# Side-chain swaps in a minibinder against an archaeal CopG domain protein

Target, an archaeal ribbon-helix-helix CopG domain-containing protein: MGTKSKTVHLPEELLKVVERKVRTEKINESAAIRHLLSLGAEDYAIELFKNGKITLNEAAELAGKSLREMIDSLHEHGVRGNLRMDQQKKALKFVREKTNQS

Starting binder, 93 residues: MSKEERKRKIKEKLEEAEVLKEQLEIVESVVKDKEARDYVKEGLKIIAEVENVDDVEELSKILYRARILLQQSGEFNDPNAPEGWAKFVLKNL

This is the structural model for those sequences.
């Protein structure tokens, strides 16, 4: 995928963040802005996913991540994935009994 | 962490993996939606990785990934996900 130029007016507070990143990481301004936008895109994708607005695949696409990378990002951001194992075992037993499986 | 504590935690996580694997297999047998099937298939691929892992932290990550994919493969993102899974499977038999 190629890149396109976009012109935006940034508030002074964001310009200071960009300038600090340029100085600290020794990268050009365009790279600094891209990195900051990528971090924001990830946070935004997580927000949309947590609120049920988009699917997991859509979140991965927005964040520019593989499915596995997106799931790891969800984990790092504290998105709940823990289920009680005792309840999972009971649910499995219940389904087996209803379908005559052991 | 002691050697006994580490061994116990690994055993617990492998037991969880067997439960998740069976749940994923059952969902695979009933789910018709393509995206949901893709999640289940990816979950089964991930859960198989547990046989090559002897680290508590890595097992935890594998289990998290499998749990998320199991949840996304059906309409059970509710905090009561265990009950939702059973209802989803029985509805789609």

The site spans the target's helical residues from F49 to H75, its loop from V79 to L83, and the helix that follows. Binder helices 2 and 3 face the first region, helix 3 also reaches the loop, and helices 1 and 4 meet the last. All structures and effects here are computed, and none is measured. Each mutant is compared with the working design, the best one so far.

## Helix 4 and the target's last helix

In simulations of the complex, the mutant with W85->F and L90->M binds about as favorably as the starting design. F85 covers target A91, L92 and V95 as tryptophan does, while M90 keeps target K98 and trades F94 for V95. Neither swap is kept.

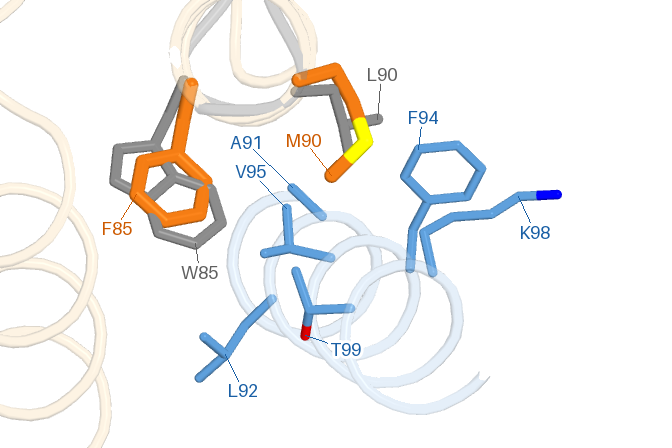
W85->F and L90->M near target A91, L92, F94, V95 and K98, with old side chains gray, new ones orange and target residues blue. Dashes in these pictures mark polar contacts in a single prediction; the description keeps to bonds found in a majority of the models.

## Helix 3 and its neighbors

The predicted verdict on L69->A is greatly reduced binding. Leucine rests against target I71, but the alanine mutant yields no reliable model of the complex. A methyl group is probably too small to fill this space.

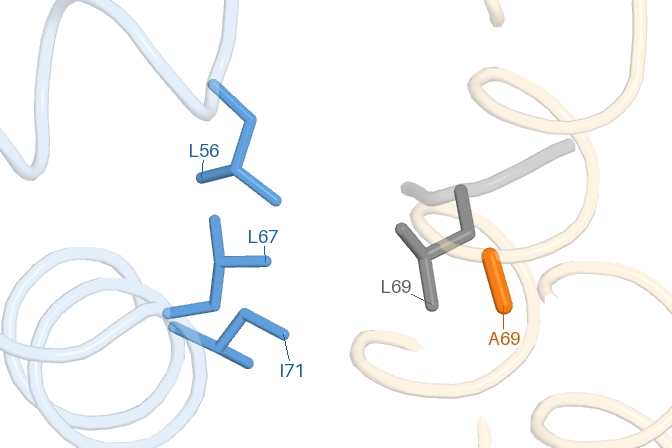
L69->A beside target L56, L67 and I71.

A computed pass on R67->E suggests that it helps binding greatly. Arginine hydrogen-bonds to the backbone of target G81, whereas glutamate bonds to that of N82 and L83 and still lies against G81 and L83. The loop probably offers backbone NH groups that suit a carboxylate. Although binder E15 loses its salt bridge to target K89, this mutant becomes the working design.

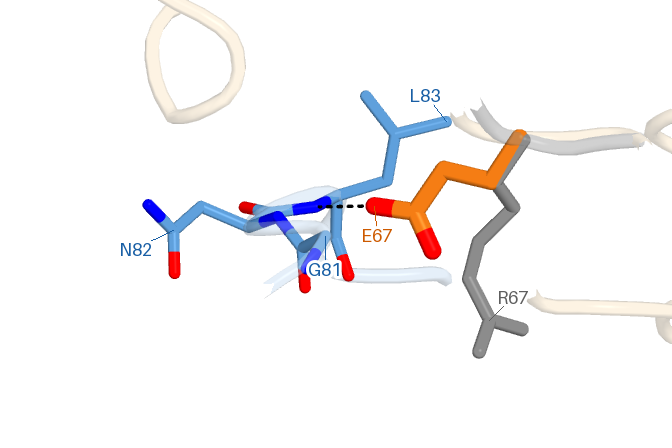
R67->E at target G81, N82 and L83.

Modelled with the target, the mutant with R65->Q and L69->V binds far less favorably. Q65 avoids the like-charge approach to target R68 and hydrogen-bonds to R68 and D72, but gives up arginine's salt bridge to D72. V69 loses target L67 and only grazes I71. Either swap could be responsible.

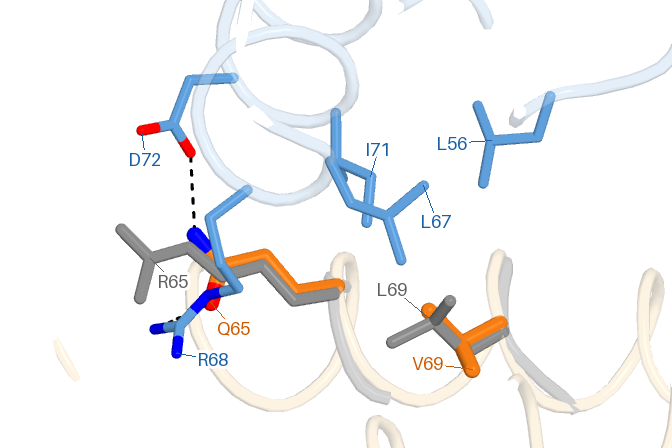
R65->Q and L69->V near target L67, R68, I71 and D72.

For Q23->N with E67->M, the computed verdict is reduced binding. The shorter N23 loses the hydrogen bond to target Q88 and hardly reaches L92. M67 still touches target L83 but cannot reproduce glutamate's bonds to the loop backbone. The two effects are not separated.

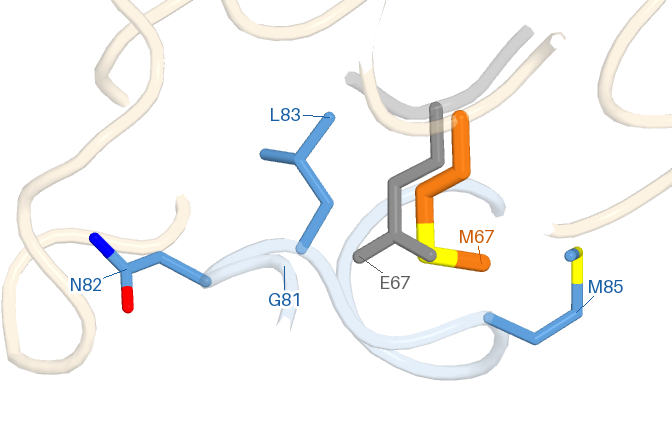
E67->M beside target G81, N82, L83 and M85.

In prediction, K61->L with Q71->E seems to help binding. L61 settles against target H75, which lysine only skims. E71 lies along target G81 to L83 and hydrogen-bonds to the backbone of N82 and L83, where glutamine makes little contact. A second carboxylate plausibly suits this loop, though neither swap is tested alone. Both join E67 in the working design.

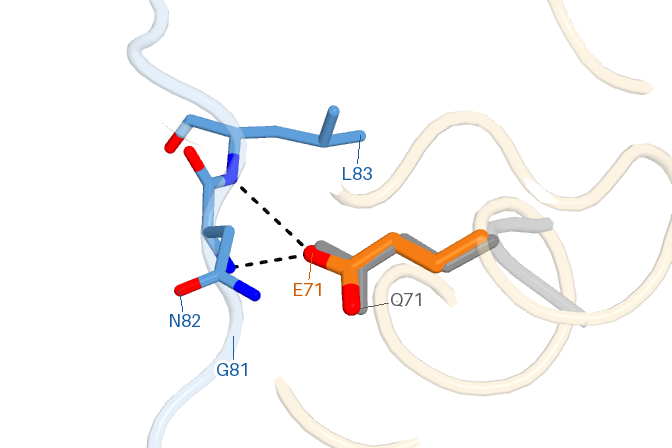
Q71->E at target G81, N82 and L83.

## Contacts from helices 2, 1 and 4

In simulations, the Y39->W mutant binds far less favorably than the working design. Tyrosine fits against target L56, N57 and L67 and hydrogen-bonds to the N57 backbone. Tryptophan only brushes N57 and L67, and binder E35 loses its bond to target T55. The larger ring, which lacks the hydroxyl, apparently fits poorly.

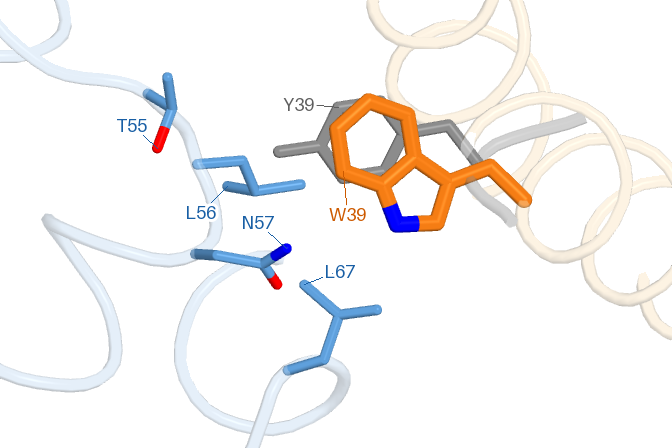
Y39->W near target T55, L56, N57 and L67.

The predicted verdict on Q23->H is reduced binding. Like glutamine, histidine hydrogen-bonds to target Q88, and it adds a bond to that residue's backbone and contact with L92. These local gains do not explain the outcome. Losses elsewhere may matter, including binder E71's bond to the target L83 backbone.

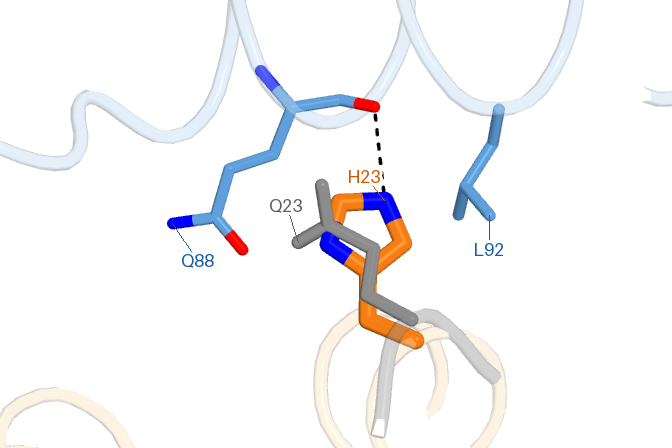
Q23->H beside target Q88 and L92.

A computed pass on W85->F alone finds it roughly binding-neutral, and W85 stays. Both rings cover target A91, L92 and V95, so a smaller aromatic appears sufficient for this nonpolar patch.

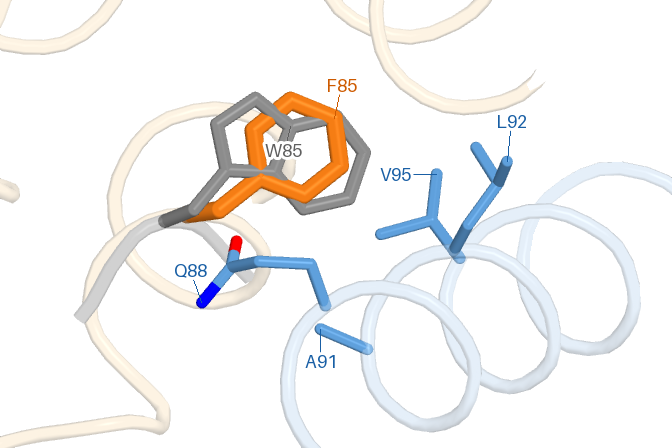
W85->F near target Q88, A91, L92 and V95.

## Positions in helices 3 and 4 and the loops

In the modelled complex, the L69->I mutant binds less favorably. Both residues touch target L67 and I71, but binder E35 loses its bond to target T55 and binder E42 loses contact with target L67. Branching nearer the backbone may disturb the fit. Together with the alanine result, this suggests that both size and shape matter here.

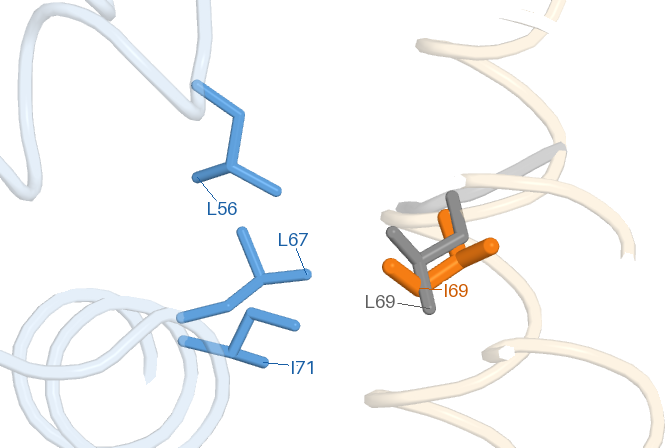
L69->I beside target L56, L67 and I71.

The computed verdict on F88->Y is essentially unchanged binding, and the swap is not kept. Neither ring at this helix 4 position touches the target consistently, so the added hydroxyl has no evident partner there.

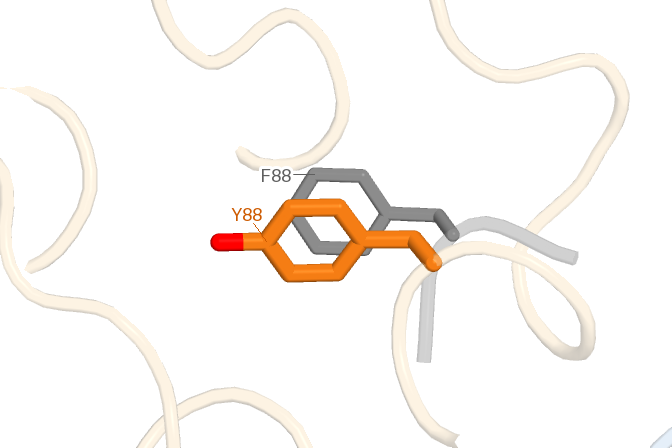
F88->Y, with no target residue close enough to draw.

In prediction, N77->S also seems about binding-neutral and is set aside. The backbone hydrogen bond between this binder loop position and target N82 disappears, and serine makes no lasting contact. That bond appears dispensable.

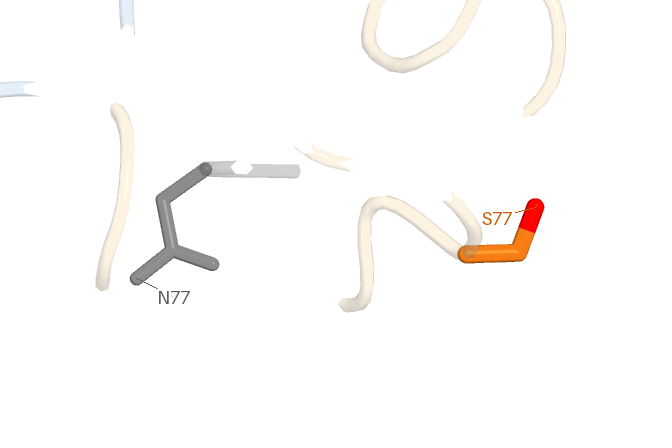
N77->S, with the old binder laid onto the new pose and no target residue close enough to draw.

In simulations, the Y64->F mutant binds about as favorably as the working design, which keeps Y64. Phenylalanine retains contact with target I71, H75, V79 and R80 but loses the hydrogen bonds to the H75 and V79 backbone. The ring therefore seems to matter more than the hydroxyl.

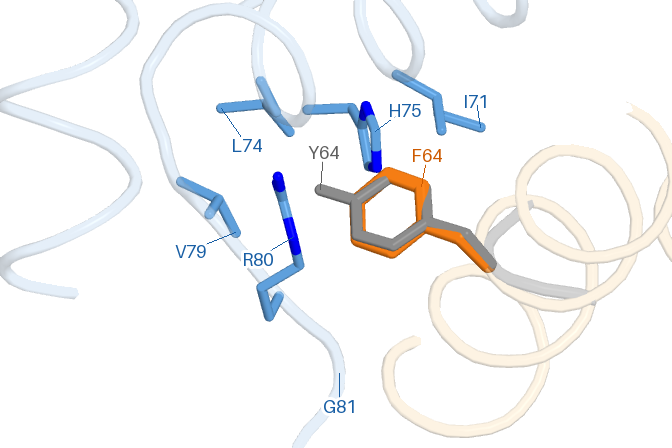
Y64->F among target I71, H75, V79 and R80.

For W85->D, the predicted verdict is greatly reduced binding. Aspartate keeps no stable hold on target A91, L92 or V95, although binder I26 now reaches the last two. A short, charged side chain is probably a poor match for a patch that accepts either aromatic ring.

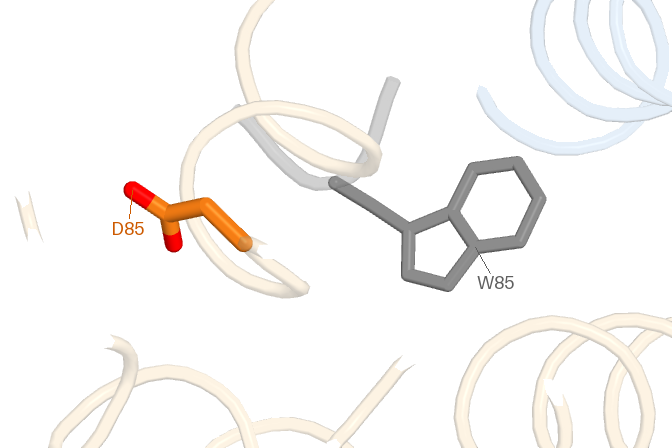
W85->D, with the old binder laid onto the new pose and no target residue close enough to draw.

A computed pass on I68->L suggests that it hurts binding. Both isomers touch target I71, but binder L69 loses target L67 and binder P82 loses target Q87. The change in branching may shift the neighboring packing.

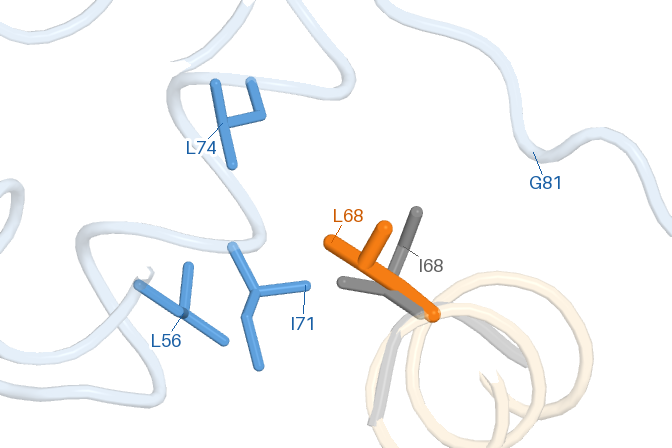
I68->L near target L56, I71, L74 and G81.

Modelled with the target, the L93->I mutant binds about as favorably and is not carried forward. Either side chain at the binder's C-terminus only grazes target T99, which probably leaves little to gain or lose.

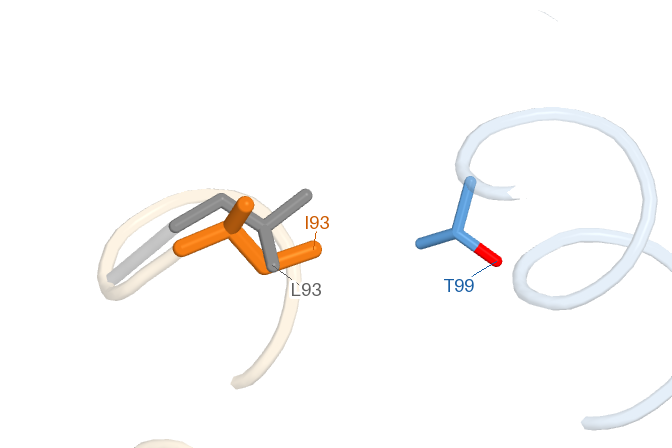
L93->I beside target T99.

The computed verdict on Y64->F with P82->Y is reduced binding. F64 again keeps the ring contacts without the hydrogen bonds. Y82 retains target Q87 and adds K90, A91 and a backbone hydrogen bond with Q88. Because Y64->F alone is about neutral, P82->Y or the combination is the likely cause. The new contacts do not explain it, but proline may help hold the binder loop in shape.

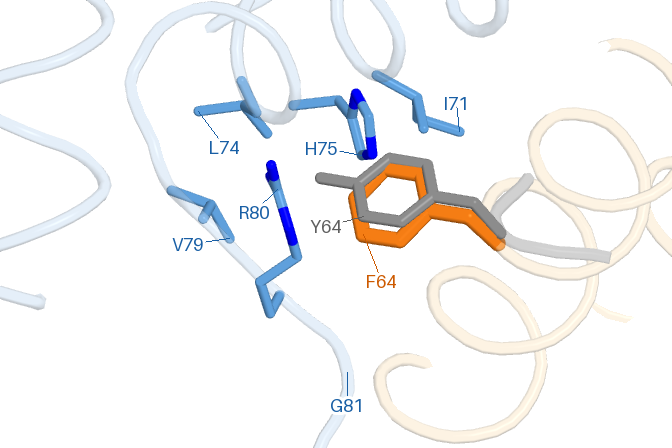
Y64->F near target I71, L74, H75, V79, R80 and G81.

## Helix 1 and target Q88

In prediction, Q23->M seems roughly binding-neutral, and Q23 stays. Methionine gives up the hydrogen bond to target Q88 but lies against both Q88 and L92. Given the histidine result, a long, flexible side chain may matter more here than hydrogen bonding.

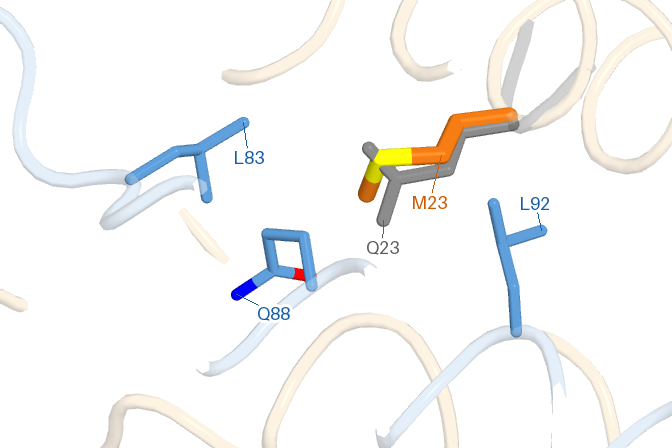
Q23->M near target L83, Q88 and L92.

## What the target favors

The best design overall carries K61->L, R67->E and Q71->E. It has a confidently modelled interface and is predicted to bind far better than the starting design.

Final binder: MSKEERKRKIKEKLEEAEVLKEQLEIVESVVKDKEARDYVKEGLKIIAEVENVDDVEELSLILYRAEILLEQSGEFNDPNAPEGWAKFVLKNL

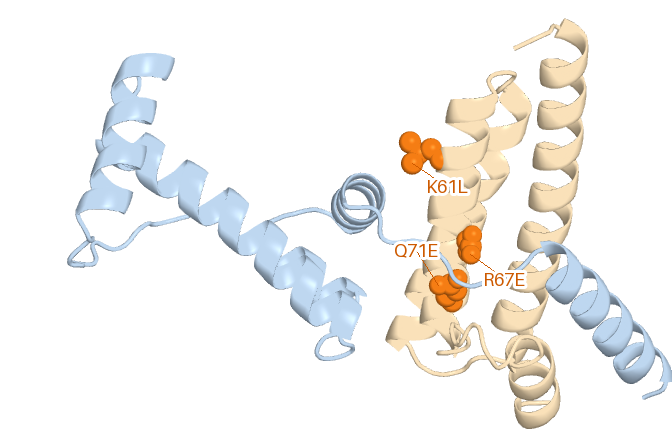
The final complex, with the target pale blue, the binder pale orange and the side chains that differ from the start as orange spheres.

The predictions favor glutamate facing the backbone of target N82 and L83. The evidence is clearest at binder position 67, while E71 and L61, which meets target H75, are supported only as a pair. Around target L67 and I71, they favor binder L69 and I68 over even their isomers, and beside target L56 and N57 they favor binder Y39. Either tested aromatic serves at binder position 64 (Y or F), against target I71 and H75, and at 85 (W or F), against target A91, L92 and V95. Glutamine or methionine suits binder position 23, beside target Q88.

In the binder, the predictions argue against arginine at 67, alanine at 69, tryptophan at 39, histidine at 23 and aspartate at 85. They also support keeping R65 and P82, less firmly, since each is changed only alongside another swap. Binder positions 77, 88 and 93 tolerate the conservative swaps tried and appear to carry little of the interface.